Client: The target is a phosphoribosyltransferase domain-containing protein from unclassified Nitrospirota. Where does the 66-residue minibinder sit on it?

Target sequence: MLFQSRAQAGAKLAQELLALDLRDPFVLAIPRGGLPVGGSVSRTLGCPLDVIPLVKIPIPWSPDANYGTAAPDGSMALNTPLINRLELSRPEIELAAGPAVHEAQRRELLYRKAALFPSLNGKSVVIVDDGLGSGYSMLAAVDFVKKKDPRMIVAAAPVASEAAFRMLATPPQVNLLFVLVRDPEAVFSLDSYYRDFTPVTDDDVVRFLTE

Starting binder: RTLTLDELADLNPDAKVTEMEHDGTRYLRYEFDLNLAGGRVSIVPNVKEEDEDQPFRFRLPDAALR

Modelled complex:
């Protein structure tokens, strides 16, 4: 399936999500690409939207690729199979991980300004992204949200690699995994699913949050 | 028209339901690959066996029940 844009994919995802009878839904988008998806979902469900200020941890010699995701509280979801395959040493991991945590903290201040992170207690939290490649950004988001005592966690995306789908489904990482398209190929290319894959900027993120 | 997970599984013979354990907690994992509002969706609910109420309800149009 080919989507026209992240916003259009989000609208399709939202139409299917309406079949769920969620109590007190709250949409959290993984930045930056998840924000147009989350915007469409929150509008259709008639519920709040916010962002989880996560940052991908770059591979030092290939900054367009990553081996994990960091949260502002210093927690991380690391792709251990990739780390092992690339033979990343502990010093190499720590060299990139520290700056990623700092960048996540900077993003939190940028996106939130003076606003406190909303209470998720008792909410049906729907975490969205534009796609699940390795799935480690979603794992980091799930771990972050679990600390906020939600009623439940739904992980949703327009597309996921089969590897990410299986990782998130087994063991039970979330209460419900919801995906429109599963990519069976060994190499996952998210941009191949979107006609318009223009980079989402920090200004775009702030705009989605302020409506 | 509102269905529980078990009712949804009963209507979908290809659905998988698997008992599993994680960190001392027992779960039921459902695996559905369905048409809901007009498109294909892969859905994997995980429900703790200790929970007496199923946490999910599904509102489907009559066409989706065929």

Consultant: It lies along an exposed strand edge flanked by helices and loops. Binder Ser42, Val44 and Asn46, on the third strand, form backbone hydrogen bonds with target Val179, Leu177 and Asn175. The other two binder strands reach target Thr170 to Pro172, and two binder loops meet the stretch from target Glu16 to Asp21. All structures and effects here are computed predictions, not measurements. Each candidate is compared with the parent, the best design so far.

Client: What does Ala37Gly/Arg40Glu/Val44Thr do?

Consultant: It comes out far behind in the prediction. Loop residue 37 loses its packing and backbone hydrogen bond with target Glu16. Thr44 keeps the strand pairing but loses target Phe165, while position 40 stays peripheral. A looser loop and a hydroxyl on a nonpolar patch may both contribute.

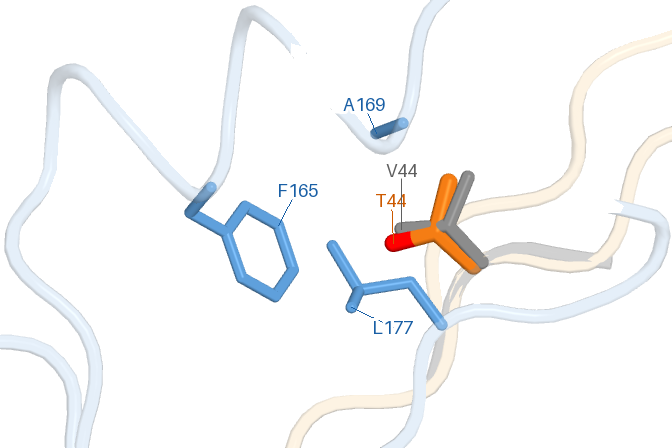
Val44Thr beside target Phe165, Ala169 and Leu177, with the old side chain gray, the new one orange and target residues blue. Each close-up shows one of several predicted models, with close polar atoms joined by dashes; the text counts only contacts that most of the models share.

Client: And Arg40Val/Pro45Trp, both on the third strand?

Consultant: A large predicted loss. Trp45 rests on target Leu176 as proline does, and position 40 still only grazes target Leu180. However, binder Ile43 loses target Leu176, binder Phe56 loses target Asn175, and binder Ala37 loses its hydrogen bond. The bulky ring may displace its neighbors.

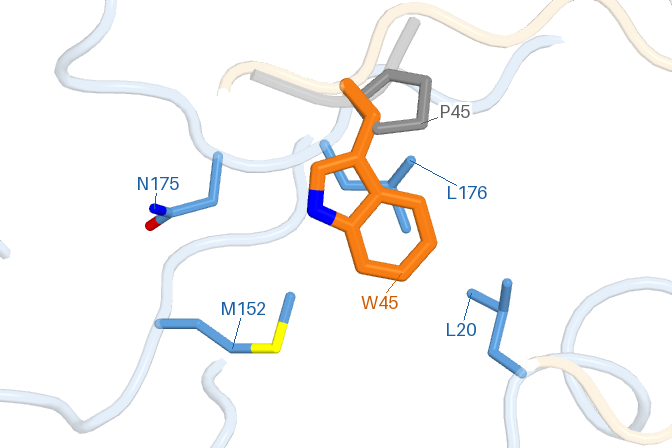
Pro45Trp with target Leu20, Met152, Asn175 and Leu176.

Client: How does Glu31Leu/Val44Leu/Arg59Tyr fare?

Consultant: It ranks far worse. Leu31 newly reaches target Phe165 from the second strand, Leu44 keeps valine's partners, and loop residue Tyr59 adds packing along target Ala19 to Asp21 and a hydrogen bond to Asp21. These contacts don't explain the loss.

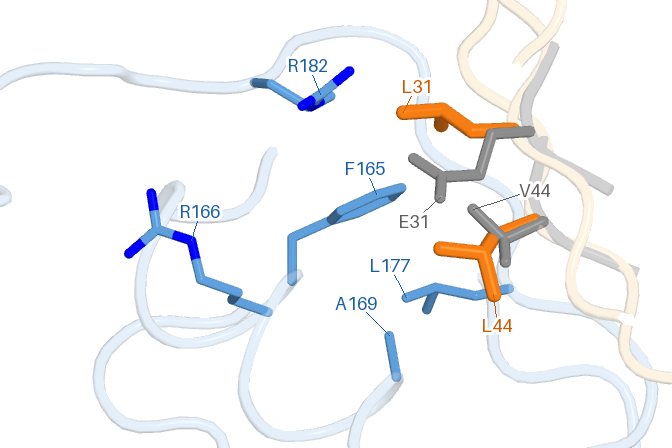
Val44Leu and Glu31Leu near target Phe165, Ala169 and Leu177.

Client: What about Leu36Gln/Val41Ala/Phe58Thr?

Consultant: This candidate falls far behind, with no reliable placement on the target. In the parent, binder Leu36 and Val41 cover target Phe178, and binder Phe58 covers target Leu20. Smaller or more polar side chains probably give up too much hydrophobic burial.

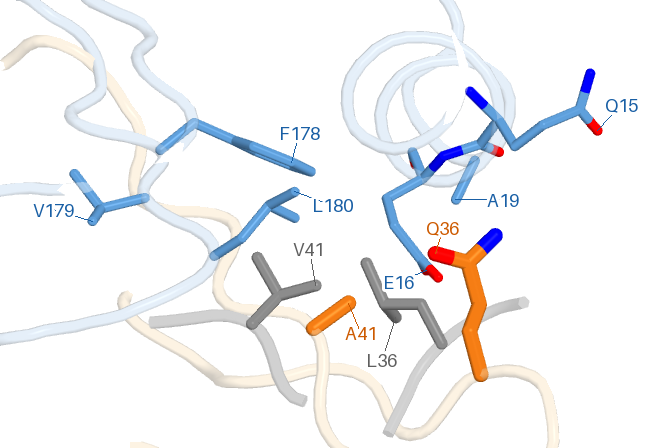
Val41Ala and Leu36Gln laid onto the parent's pose, near target Glu16, Phe178 and Leu180.

Client: And Val41Leu/Pro45Leu/Asn46Trp?

Consultant: The predicted loss is large. Leu41 loses target Leu180, while Leu45 retains target Leu176. Trp46 lies against target Ala169, Pro171 and Pro172 but gives up asparagine's hydrogen bond to the target Val174 backbone. Binder Ala37 and Arg57 also lose hydrogen bonds, so added bulk seems a poor trade for these polar links.

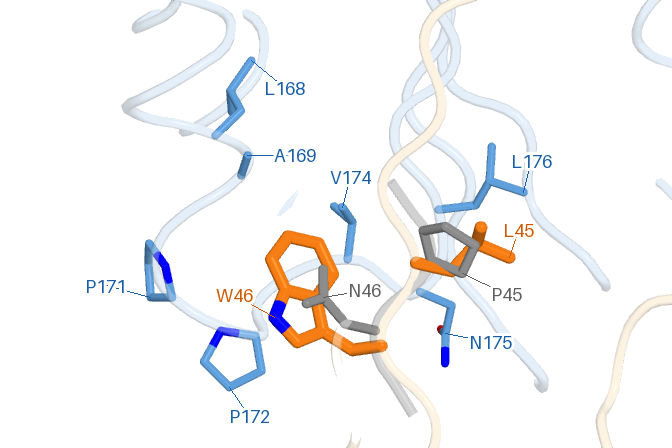
Asn46Trp and Pro45Leu with target Pro171, Pro172, Val174 and Leu176.

Client: What happens with His22Met/Val41Lys/Val44Asn?

Consultant: It ranks far worse, and its position is uncertain. The parent's His22 leans on target Pro171 and Pro172, and its valines on target Phe178 and Phe165. Burying a charge and an amide against those aromatic rings is plausibly costly.

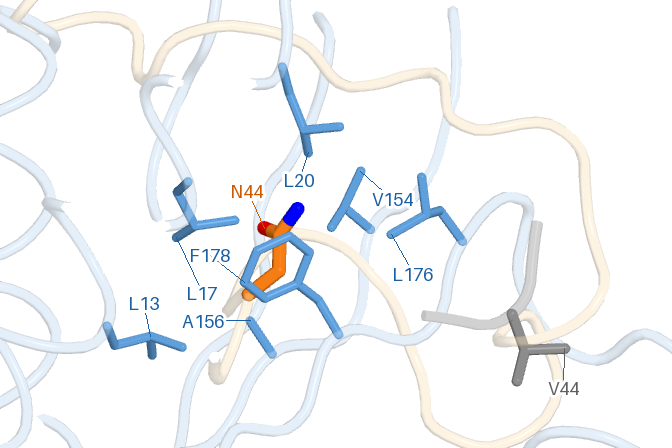
Val44Asn overlaid on the parent's pose, with target residues including Leu176 and Phe178.

Client: How about Tyr27Val/Arg29Ile/Val44Pro?

Consultant: Far behind in the prediction, without a dependable pose. Proline lacks a backbone NH, so it probably disrupts pairing with target Leu177. The second-strand swaps also remove the ring that meets target Pro172 and the side chain that hydrogen-bonds to target Thr170.

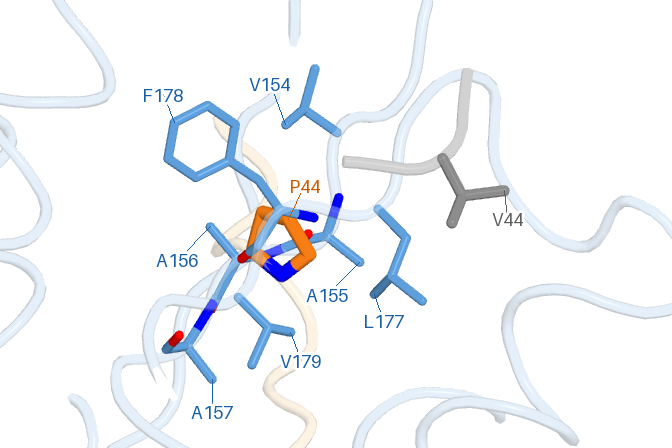
Val44Pro placed on the parent's pose, with target Leu177, Phe178 and Val179.

Client: What does Asn35Arg/Ile43Met do?

Consultant: It comes out ahead in the prediction and becomes the parent. Position 35 has no consistent target contact before or after. Met43 keeps isoleucine's partners, target Leu176 and Phe178, and binder Phe56 gains target Leu20. Flexible methionine may fit this nonpolar surface better, though neither swap is tested alone.

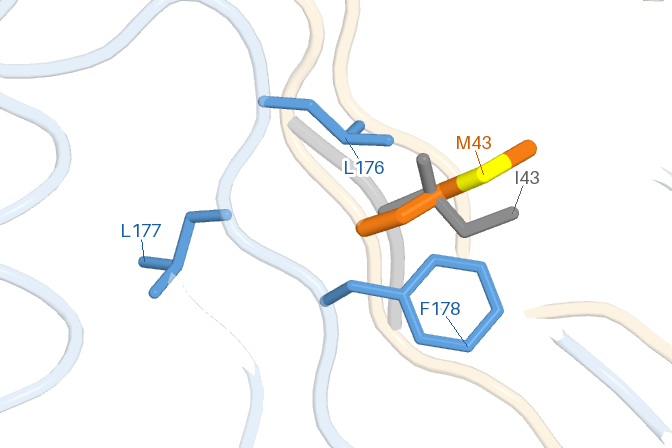
Ile43Met beside target Leu176, Leu177 and Phe178.

Client: And His22Gln/Arg40Phe/Ser42Phe on that parent?

Consultant: A large predicted loss, leaving no trustworthy pose. The parent's small Ser42 sits against target Phe165 and Arg182 while pairing with Val179. A phenyl ring there might push the strands apart, although the other swaps could contribute.

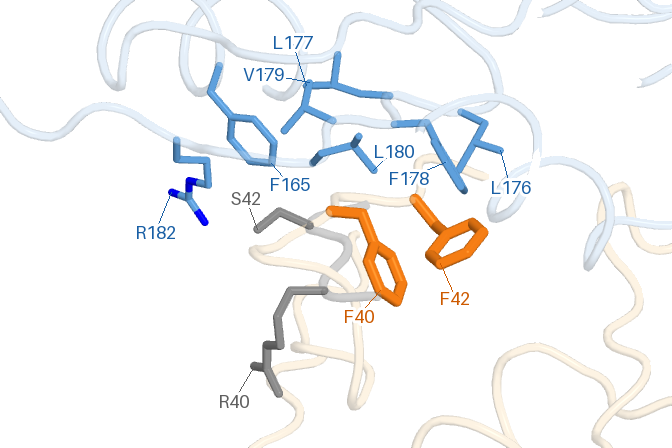
Ser42Phe and Arg40Phe laid onto the parent's pose, near target Phe165, Val179, Leu180 and Arg182.

Client: Where does Arg40Ile/Val44Thr/Pro55Trp land?

Consultant: Far behind the parent. Ile40 stays peripheral, and loop residue Trp55 gains packing on target Met152. Thr44 keeps target Phe165 this time, so losing that contact cannot explain both threonine candidates. Both do loosen binder position 37 from target Glu16, which may matter more. Here binder Leu36 also shifts from target Phe178 to Glu16.

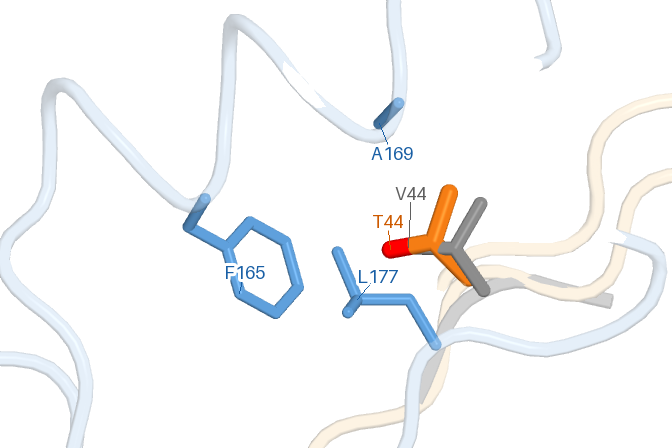
Val44Thr with target Phe165, Ala169 and Leu177.

Client: What about Met20Phe/Ala37Leu/Asn46Gln?

Consultant: A predicted gain, and all three swaps carry forward. On the first strand, Phe20 meets target Pro172 where methionine meets Pro171. Leu37 keeps the bond to target Glu16 and extends its packing to Leu18 and Ala19. The longer amide of Gln46 reaches the backbone of target Ala169 and Pro171 as well as Val174. Binder Arg29 also gains bonds to the backbone of target Ala169 and Thr170. Both packing and hydrogen bonding may help, but the credit can't be divided.

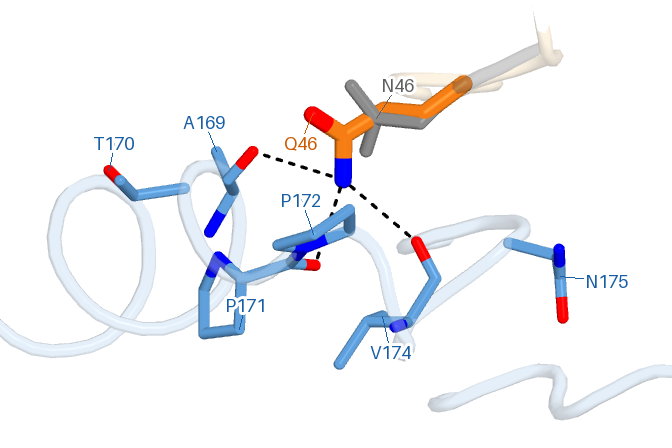
Asn46Gln among target Ala169, Pro171, Val174 and Asn175.

Client: How does Gly39Ala/Arg59Asp compare?

Consultant: It ranks about level, so the parent stays. Ala39 adds packing on target Glu16, and binder Gly38 gains a backbone hydrogen bond to it. Asp59 keeps the backbone bond with target Ala19 but replaces the parent's salt bridge to target Asp21 with a nearby like charge. The effects may cancel, or each may be small.

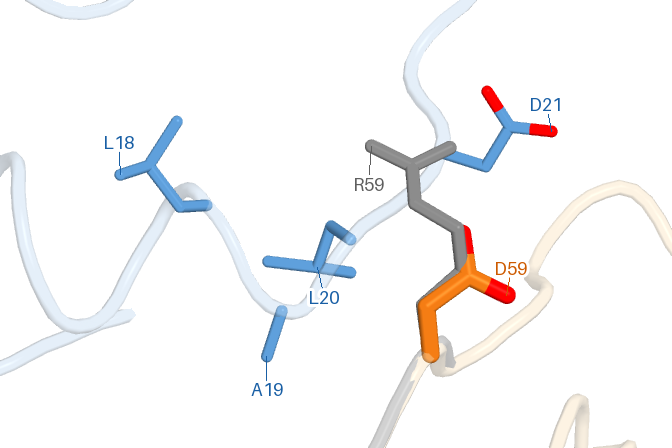
Arg59Asp near target Ala19, Leu20 and Asp21.

Client: And Phe56Leu/Arg57Phe?

Consultant: That ranks worse. In this loop, Leu56 holds target Met152 and Leu176 but loses Asn175, while Phe57 keeps the backbone bond with target Asp21. The smaller side chain at 56, or the loss of a positive charge near that aspartate, could be responsible.

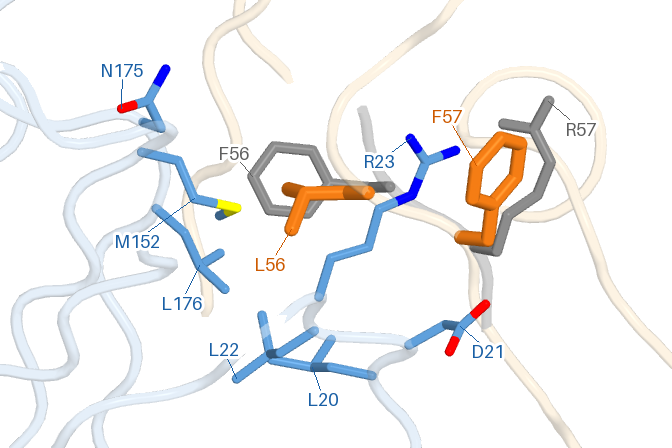
Phe56Leu and Arg57Phe with target Asp21, Met152, Asn175 and Leu176.

Client: What comes of Gly38Glu/Leu60Met?

Consultant: It comes out far behind, and the prediction cannot place it reliably. The original loop residues only brush target Glu16 and Ala19, respectively, so contacts explain little. Glutamate might repel target Glu16, or the turn may need glycine's flexibility.

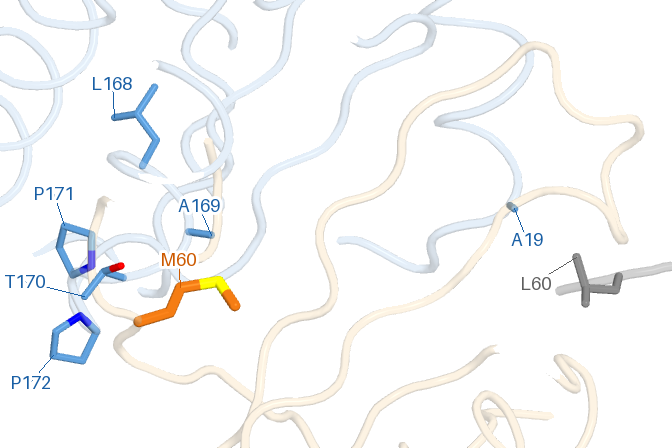
Leu60Met overlaid on the parent's pose, with target Ala19 and Leu168 to Pro172.

Client: And Gly39Val/Val44Leu/Phe56Trp?

Consultant: The prediction shows a large loss. Val39 adds packing on target Met1 and Glu16, Trp56 adds target Val154, and Leu44 keeps valine's partners. Binder Arg29 loses its bond to target Thr170, but binder Glu31 gains a salt bridge with target Arg182. The contacts give no clear cause, though both Leu44 candidates fall far behind, hinting that beta-branched valine suits this strand better.

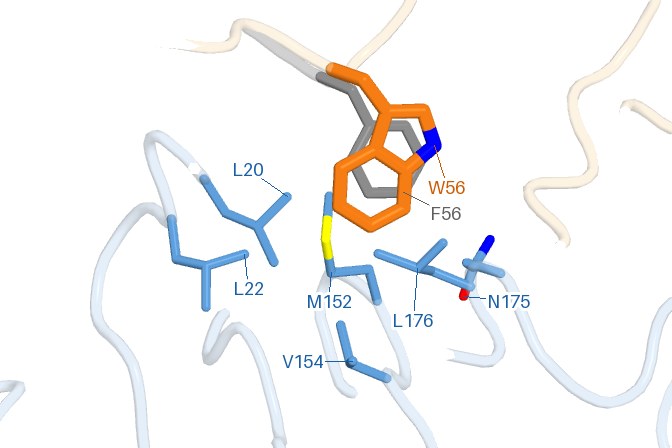
Phe56Trp beside target Met152, Val154, Asn175 and Leu176.

Client: Which design is best overall?

Consultant: The one carrying Met20Phe/Asn35Arg/Ala37Leu/Ile43Met/Asn46Gln. It ranks far better than the start, and its interface is confidently predicted.

Final binder: RTLTLDELADLNPDAKVTEFEHDGTRYLRYEFDLRLLGGRVSMVPQVKEEDEDQPFRFRLPDAALR

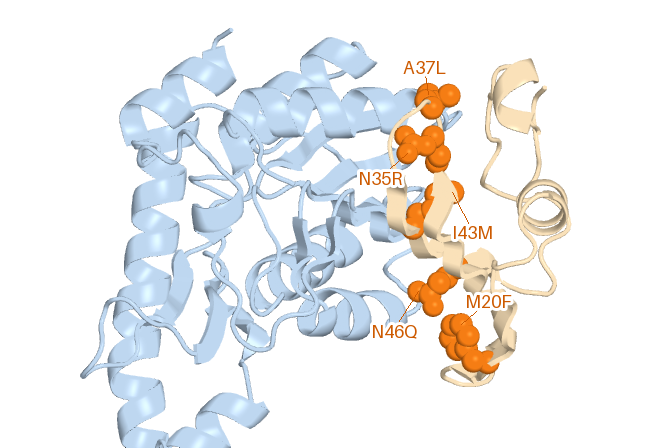
The whole final complex, with the target pale blue, the binder pale orange and side chains that differ from the start as orange spheres.

Client: What does this target want from a binder?

Consultant: The predictions favor a strand paired with target Asn175 to Val179, carrying small Ser42, Val44 against target Phe165, and nonpolar Val41, Met43 and Pro45 over target Leu176 and Phe178. Binder Gln46 and Arg29 supply hydrogen bonds to the target backbone, while rings at binder positions 20, 22 and 27 meet target Pro172.

In the binder's loops, they favor leucines at 36 and 37 by target Ala19, backbone bonds to target Glu16, Ala19 and Asp21, and phenylalanines at 56 and 58 on target Met152 and Leu20, respectively. The salt bridge from binder Arg59 appears dispensable, at least alongside Gly39Ala.

They argue against polar residues at 41 or 44, proline or leucine at 44, large aromatics at 42, 45 or 46, and glutamate at 38. Each warning comes from combined swaps, so it remains an inference. Extra contacts alone do not ensure stronger predicted binding.